# Supplementary Note: Computed mutation trials of a minibinder against a GYD domain-containing protein

The target is a GYD domain-containing protein from Acidimicrobiales.

Target sequence: MPKAVMFGKYSTEAWKGAVEQGATARETQVRALFESLGASLDGFYMLPGGDWDFMLMVDVPGADTLAAVKKAVSPTGAVVAQDTRVIMTAAEFDASGSGSYNAPNG

Starting binder sequence: MTLEEVFEKFDNSTPEERKKLAIEYNAQSGDEMDRRNKSGEYASMSLLRILEEDRLNAKLSRLLYEGDEEGVEEVREEKIEFYSQ

Structure prediction before any mutation:
């Protein structure tokens, strides 16, 4: 499964609710969502400062899962923006280009 | 809403109205992603291009919510460039 990082921003109301309910309770609910979609949550991180409020480390199999997450979360109004980045380990990066190539560099 | 309608509403909105606009836009972008995926449109696109479009949509939604006028204009230009490719 591809690995991804998902950044999110809470509405003001949802941020207050996350503080009152606790970030651990939020992580539990987020983990359940990803598991229901056939994915897994590797980590849930609160971000003190910056443009985003939290970050997820997830296994996301592709566009189907990304679309399902967006559809489930976006209408709630609690998460007002979500940004997803595909990531790879250094070993995965090295393995991705194993073919022969005659480079035109001198 | 069309992108032009989003920008017009943003310009004519109070800070609180801008927050509501951002939530509506984000919900619309999620629904649109779902419809495009189910219609097979993404089968003709690379994953990286799908994610770059989604990144721009997410950036716009965040900036609408924050009321960042300069940032919203920047994303408008970025989206023009993205769709010109």
């Amino acid at each position: 499964m591809p690995k991804a990082v998902m950044f999110g921003k809470y509405s003001t109301e949802a941020w207050k609710g996350a503080v009152e309910q606790g970030a651990t309770a939020r992580e539990t609910q987020v983990r359940a969502l990803f598991e229901s979609l056939g994915a897994s949550l590797d980590g849930f991180y609160m971000l003190p400062g910056g443009d985003w409020d939290f970050m997820l480390m997830v296994d996301v199999p592709g566009a189907d899962t990304l679309a399902a997450v967006k559809k489930a979360v976006s209408p709630t109004g609690a998460v007002v923006a979500q940004d997803t980045r595909v990531i790879m380990t250094a070993a995965e990066f090295d393995a991705s280009g194993s073919g022969s190539y005659n480079a035109p560099n001198g | 809403m069309t992108l032009e309608e989003v920008f017009e509403k943003f310009d004519n909105s109070t800070p609180e109205e801008r927050k509501k606009l951002a939530i509506e836009y984000n919900a619309q972008s999620g629904d649109e992603m779902d419809r495009r995926n189910k219609s097979g449109e993404y089968a003709s696109m690379s994953l990286l291009r799908i994610l770059e479009e989604d990144r721009l949509n997410a950036k716009l939604s965040r900036l609408l919510y924050e009321g960042d006028e300069e940032g919203v204009e920047e994303v408008r230009e970025e989206k023009i460039e993205f769709y010109s490719q």

Every structure and every effect described here comes from a structural model; the effects are plausible predictions that no experiment has verified.

## 1. R62D and Y65M

Both mutations fall on helix 3 of the binder. In the starting design, which is the first working design, Arg62 lies against the target's Lys9, Asp51 and Trp52 and forms a salt bridge with Asp51. Tyr65 packs against the target's Lys9, Ser11 and Val80, and hydrogen-bonds to Thr12, including its backbone.

Predicted binding strength for the R62D/Y65M variant seems much lower than for the working design, which stays unchanged. The model does not settle on a reliable placement for either new side chain. A likely contributor is charge: R62D puts a negative group where a positive one had faced the target's Asp51.

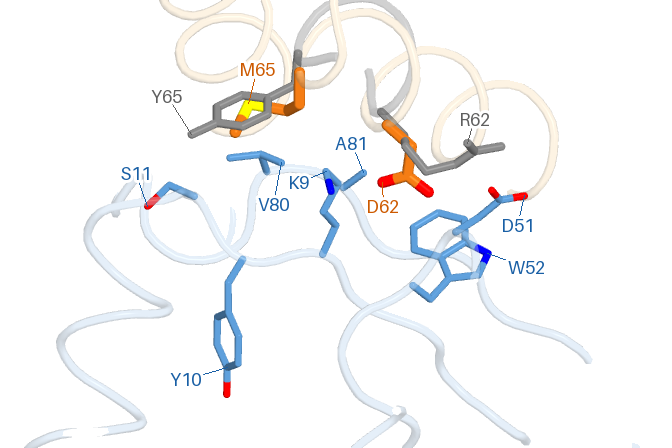
Close-up of R62D and Y65M, laid onto the earlier design's pose near target residues Lys9, Asp51 and Trp52, with the old side chains gray, the new ones orange and the target's residues blue. Each close-up shows one of several predicted models, with close polar atoms joined by dashes; the description keeps to bonds found in a majority of the models.

## 2. A58L and S61T

These helix 3 positions carry small side chains. The binder's Ala58 rests on the target's Asp83, while Ser61 hydrogen-bonds to the backbone of the target's Val80 and packs against Ala81.

Applied to the working design, A58L with S61T is predicted to be strongly detrimental to binding the target, and neither mutation is kept. The new contacts cannot be read with confidence. Both replacements are larger than the residues they displace, so crowding is a reasonable inference, though the two effects cannot be separated.

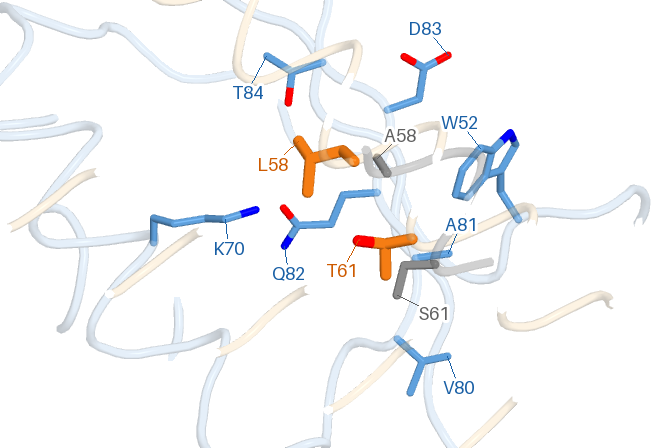
Close-up of A58L and S61T with target residues including Val80, Ala81 and Asp83.

## 3. A27Y and A58R

Ala27, on helix 2 of the binder, makes only marginal contact with the target's Ser74 and Pro75. Ala58 again starts from its packing against the target's Asp83.

The A27Y/A58R variant's grip on the target is predicted to be far looser than before, and the working design is retained. Where the new tyrosine and arginine would sit remains uncertain. Arginine's charge is opposite to that of Asp83, yet this evidently does not rescue the pair; the added bulk at both alanines may be the problem.

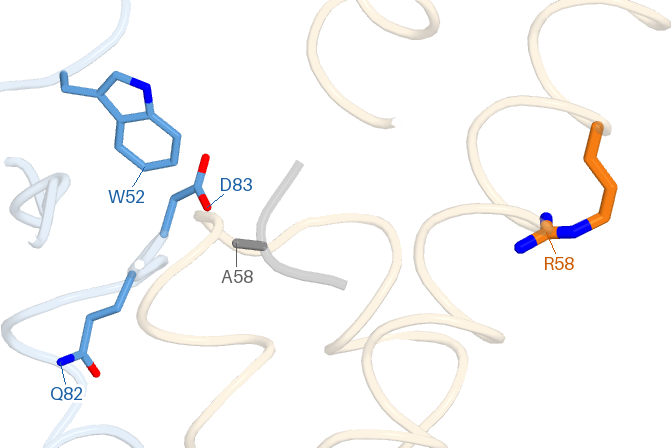
Close-up of A58R, laid onto the earlier design's pose, with target residues Trp52, Gln82 and Asp83.

## 4. M33W and E66Y

Met33, on helix 2 of the binder, packs against the target's Leu66, Ala67 and Lys70. Glu66, on helix 3, lies along the target's Lys9 and forms a salt bridge with it.

The binder is altered by M33W and E66Y, and its grip on the target is thereby loosened, according to the model. The working design does not change. No dependable new contacts emerge. E66Y removes the negative charge that had paired with Lys9, which may account for part of the loss; the share due to M33W is unknown.

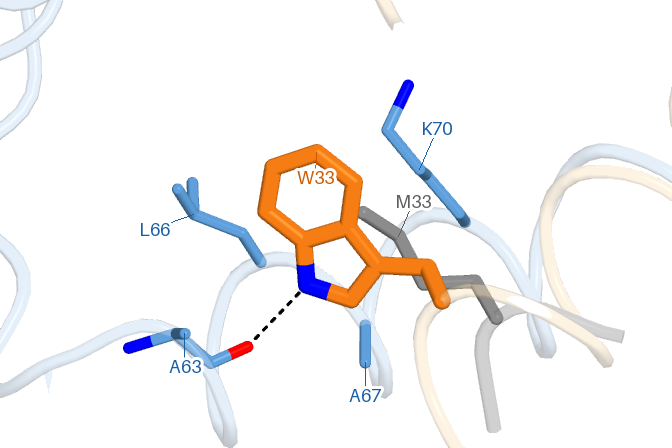
Close-up of M33W with target residues Ala63, Leu66, Ala67 and Lys70.

## 5. D54S and A58E

Asp54, on helix 3 of the binder, packs on the target's Lys70 and holds it in a salt bridge. Ala58, one helical turn along, touches the target's Asp83.

Following D54S and A58E, the complex with the target is predicted to be less stable than that of the working design, so both mutations are dropped. The model leaves the positions of the serine and glutamate unresolved. Serine is uncharged and cannot replace the salt bridge to Lys70, which probably contributes to the result.

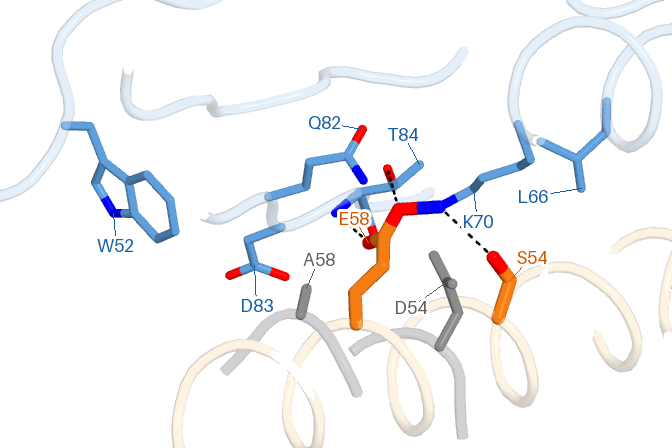
Close-up of D54S and A58E with target residues including Lys70, Gln82 and Asp83.

## 6. D54V and R55Y

The binder's Asp54 begins with the same salt bridge to the target's Lys70. Its neighbor Arg55 packs against the target's Asp83 and Arg85, and so sits close to a like charge at Arg85.

The D54V/R55Y variant is set against the working design, and its predicted binding to the target is found to be far inferior. Neither mutation is carried forward, and the new side chains have no trustworthy placement. Valine, like serine, carries no charge to offer Lys70, a plausible part of the cause.

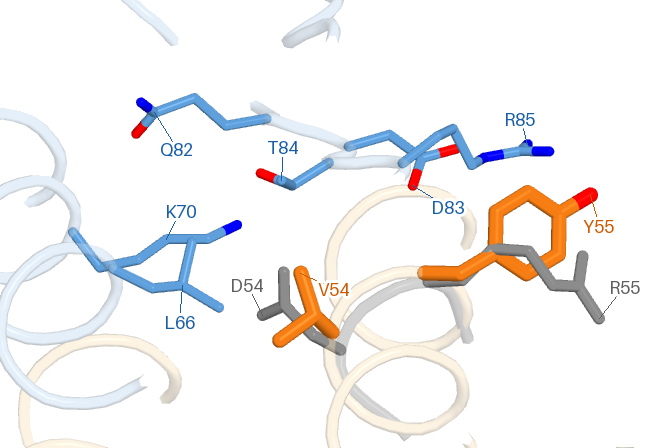
Close-up of D54V and R55Y, laid onto the earlier design's pose, with target residues including Lys70, Asp83 and Arg85.

## 7. A27F and R55Q

The binder's Ala27 starts with slight contact to the target's Ser74 and Pro75. Arg55 starts against Asp83 and Arg85, close to the latter's like charge.

Predicted binding strength for the A27F/R55Q variant seems lower than for the working design, which is kept. Here the new contacts are resolved. Phe27 packs on Ser74 and Pro75, and Gln55 packs on Arg85 and hydrogen-bonds to the backbone of Thr84. Elsewhere, the binder's Tyr42, Leu47 and Leu51 gain packing against the target's Ala63, Gly62 and Leu66 respectively, while Asn26 loses its hydrogen bond to Ser74. These contacts, mostly gains, do not explain the poorer prediction.

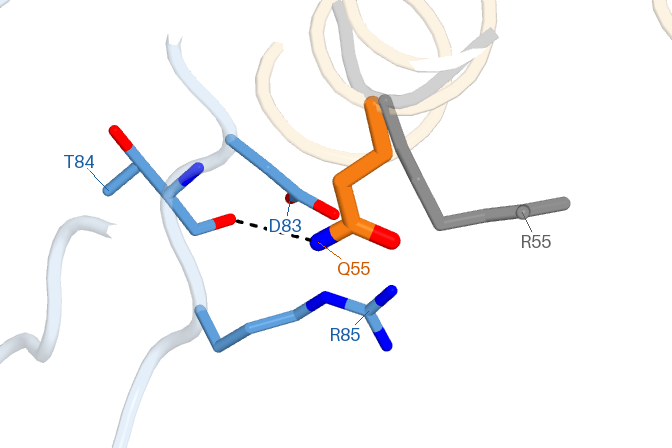
Close-up of R55Q with target residues Asp83, Thr84 and Arg85.

## 8. N26S and Y42H

Asn26, on helix 2 of the binder, hydrogen-bonds to the target's Ser74 and to the backbone of Val79 and Val80, and also packs on Val80. Tyr42 lies in a loop and has no lasting contact with the target.

Applied to the working design, N26S with Y42H is predicted to be severely detrimental to binding the target. The working design stands. The model is unsure of the new arrangement, but serine is shorter than asparagine and may not sustain the same hydrogen bonds.

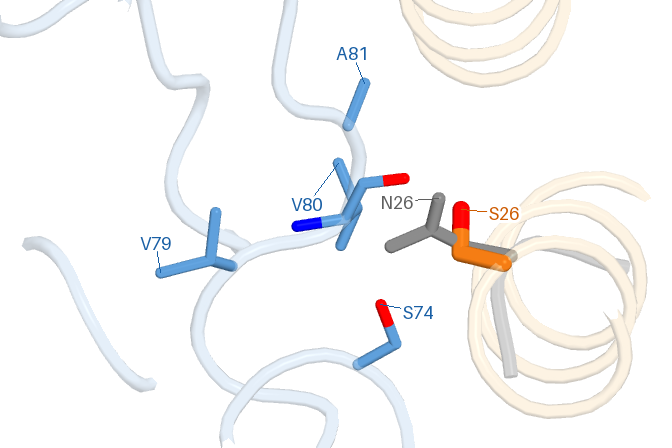
Close-up of N26S, laid onto the earlier design's pose, with target residues Ser74, Val79, Val80 and Ala81.

## 9. A27H and D34W

Ala27 has its marginal contact with the target's Ser74 and Pro75. Asp34, further along helix 2 of the binder, packs on the target's Lys71 and forms a salt bridge with it.

The A27H/D34W variant's grip on the target is predicted to be much looser than before, and both mutations are discarded. The contacts of the histidine and tryptophan remain unclear. Tryptophan is bulky and uncharged, so the lost attraction to Lys71 is a likely factor.

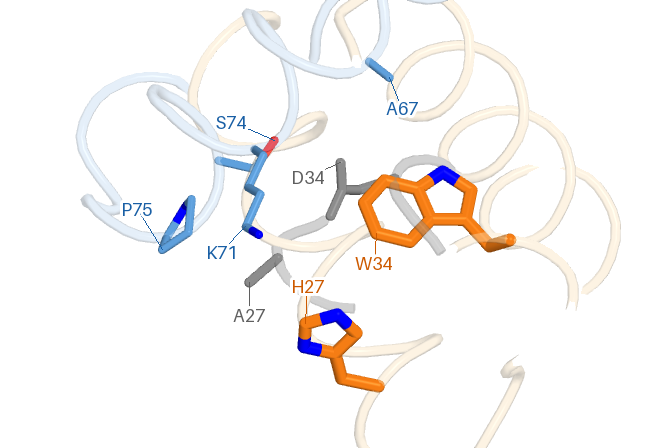
Close-up of A27H and D34W, laid onto the earlier design's pose, with target residues Ala67, Lys71, Ser74 and Pro75.

## 10. N26S and A27S

Asn26 starts with its hydrogen bonds to the target's Ser74 and to the backbone of Val79 and Val80. Ala27, beside it, has little contact with Ser74 and Pro75.

The binder is altered by N26S and A27S, and its predicted grip on the target is thereby loosened. The working design remains as it was. Neither serine can be placed with assurance. As in the earlier N26S trial, the shorter side chain at position 26 may reach the target less well, but A27S could also contribute.

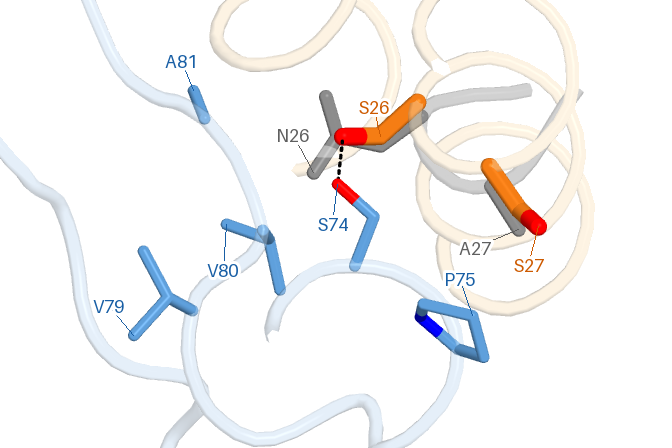
Close-up of N26S and A27S with target residues including Ser74, Pro75, Val79 and Val80.

## 11. D34G and D54V

These mutations affect two acidic residues of the binder. Asp34 forms a salt bridge with the target's Lys71, and Asp54 forms one with Lys70.

Following D34G and D54V, the complex with the target is predicted to be far less stable, and the working design is not replaced. The model offers no firm picture of the altered interface. Both replacements are uncharged, leaving two neighboring lysines without these partners, which plausibly underlies the loss.

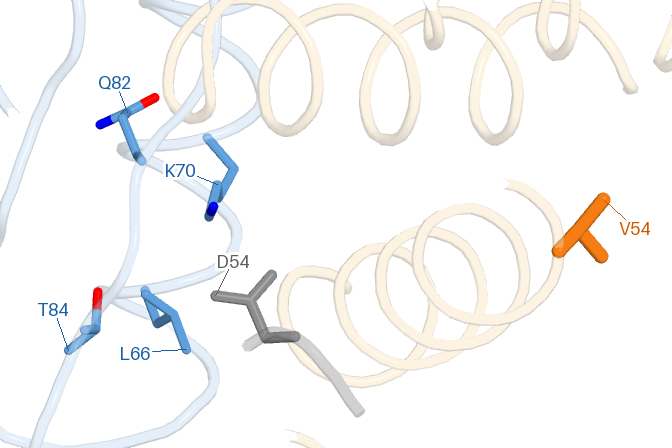
Close-up of D54V, laid onto the earlier design's pose, with target residues Leu66, Lys70, Gln82 and Thr84.

## 12. N26Y and M33Y

Both positions are on helix 2 of the binder. Asn26 hydrogen-bonds to the target's Ser74 and to the backbone of Val79 and Val80; Met33 packs on Leu66, Ala67 and Lys70.

The N26Y/M33Y variant is set against the working design, and its predicted binding to the target is found to be far inferior. Neither tyrosine is adopted or confidently positioned. Tyrosine is larger than either original residue and lacks asparagine's amide, so a poor fit is a fair inference.

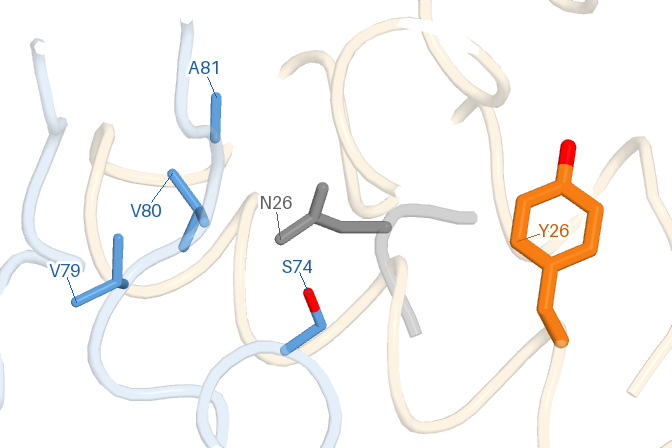
Close-up of N26Y, laid onto the earlier design's pose, with target residues Ser74, Val79, Val80 and Ala81.

## 13. Y25F and E77K

Tyr25, on helix 2 of the binder, and Glu77, on helix 4, have no steady contact with the target.

Predicted binding strength for the Y25F/E77K variant seems higher than for the working design. Both mutations are carried forward, making this variant the new working design. Phe25 and Lys77 still make no steady target contact. The one reported gain is elsewhere: the binder's Asn26 now hydrogen-bonds to the target's Gln82. The contacts do not show how either mutation produces the improvement.

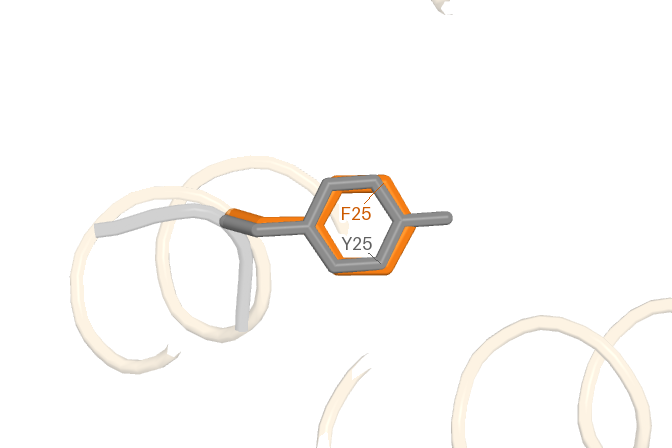
Close-up of Y25F, where no target residue is close enough to be drawn.

## 14. L51W and A58N

Leu51, on helix 3 of the binder, packs against the target's Thr84 and Val86. Ala58, on the same helix, packs on Asp83.

Applied to the working design, L51W with A58N is predicted to be highly detrimental to binding the target. The design carrying Y25F and E77K remains in place. The new side chains lack a reliable pose. Both are larger than their predecessors, so crowding may be involved, with the responsibility of each left open.

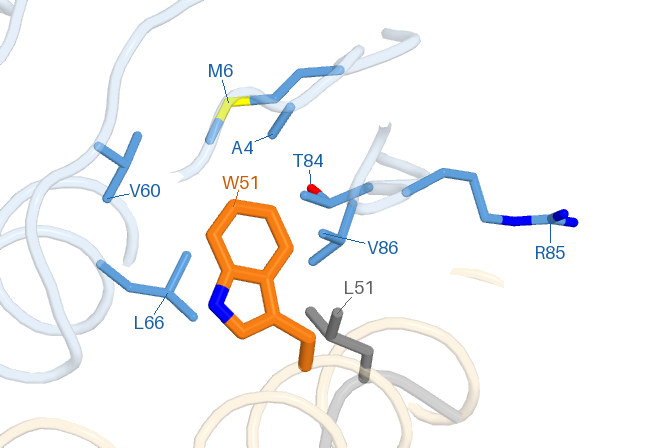
Close-up of L51W with target residues including Leu66, Thr84, Arg85 and Val86.

## 15. R62I and E66I

On helix 3 of the binder, Arg62 packs on the target's Lys9, Asp51 and Trp52 and forms a salt bridge with Asp51. Glu66 forms one with Lys9.

The R62I/E66I variant's grip on the target is predicted to be much looser than before, and the working design is unchanged. The model cannot fix the contacts of the two isoleucines. Neither can form a salt bridge, so losing both charge pairings is the likeliest reason.

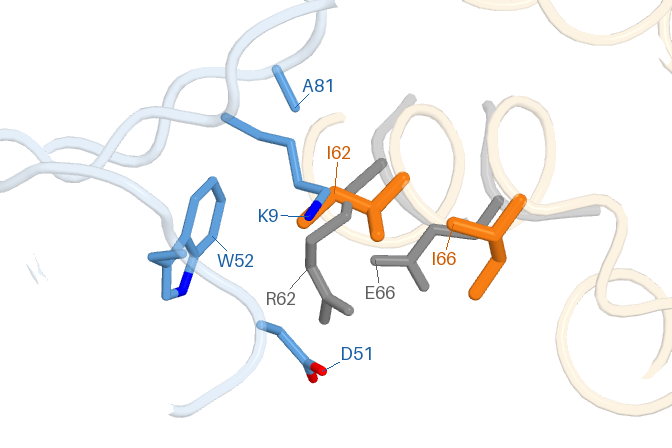
Close-up of R62I and E66I with target residues Lys9, Asp51, Trp52 and Ala81.

## 16. N37R and L48M

Asn37, on helix 2 of the binder, packs on the target's Ala63 and Asp64 and hydrogen-bonds to Asp64. Leu48, on helix 3, has no steady target contact.

The binder is altered by N37R and L48M, and its predicted grip on the target is thereby tightened. Both mutations join the working design. Arg37 packs on Asp64 and Ala67, while Met48 still lacks steady contact. The binder's Tyr42, Ile50 and Tyr65 gain packing on Ala67, Ala63 and Lys9 respectively. In exchange, Asn26 loses hydrogen bonds to Ser74 and Gln82, and Asp34 loses its salt bridge with Lys71. Arginine's positive charge near Asp64 may help, although L48M is not tested separately.

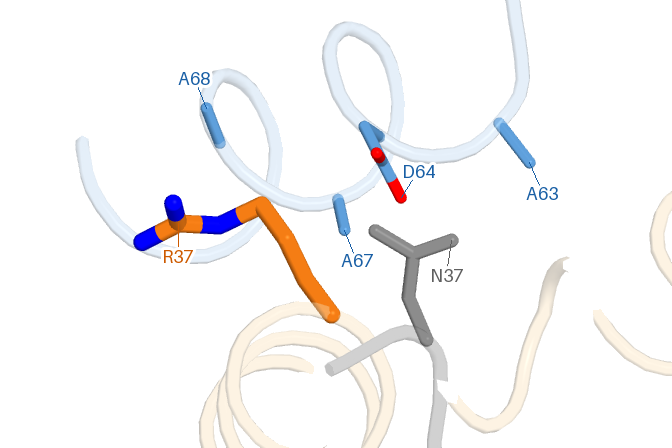
Close-up of N37R with target residues Ala63, Asp64, Ala67 and Ala68.

## Final design

The best design overall is the last working design, which carries Y25F, E77K, N37R and L48M. Its predicted binding is far stronger than that of the starting design, and its modelled interface is confident.

Final binder sequence: MTLEEVFEKFDNSTPEERKKLAIEFNAQSGDEMDRRRKSGEYASMSLMRILEEDRLNAKLSRLLYEGDEEGVEEVRKEKIEFYSQ

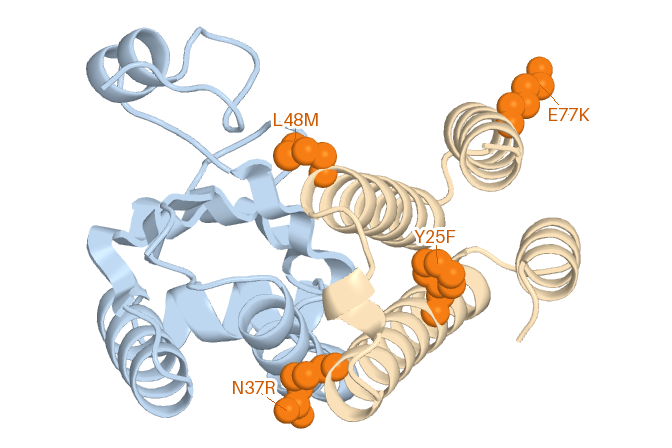
The whole final complex, with the target pale blue, the binder pale orange and the side chains that differ from the start shown as orange spheres.

## What this target wants from a binder

The predictions favor a charge-matched helix 3. Arg62 faces the target's Asp51, Glu66 faces Lys9 and Asp54 faces Lys70; every tested replacement that removes one of these charges accompanies a loss, though always alongside another mutation. Tyr65 adds packing and a hydrogen bond to the backbone of Thr12.

Between these residues, small side chains appear preferable. Leucine, arginine, glutamate and asparagine all fare poorly at Ala58, whatever their charge, and threonine does no better at Ser61. Leu51 and Met33 supply nonpolar packing, and the larger aromatics tried there coincide with losses. No replacement tested at Arg55 helps, even though the original sits near a like charge.

On helix 2, Asn26 is best kept for its hydrogen bonds to the backbone of Val79 and Val80. Ala27 tolerates none of the tested changes, always in combination. A negative charge near Lys71 seems useful, but it need not come from Asp34: in the final model, Asp31 forms that salt bridge. Arginine at position 37, near Asp64, appears in the best design, with its separate contribution unproven.

The predictions therefore advise against reversing or removing matched charges and against adding bulk at the small contact positions. They also show that mutations away from the interface can accompany improvement, for reasons the contacts do not reveal.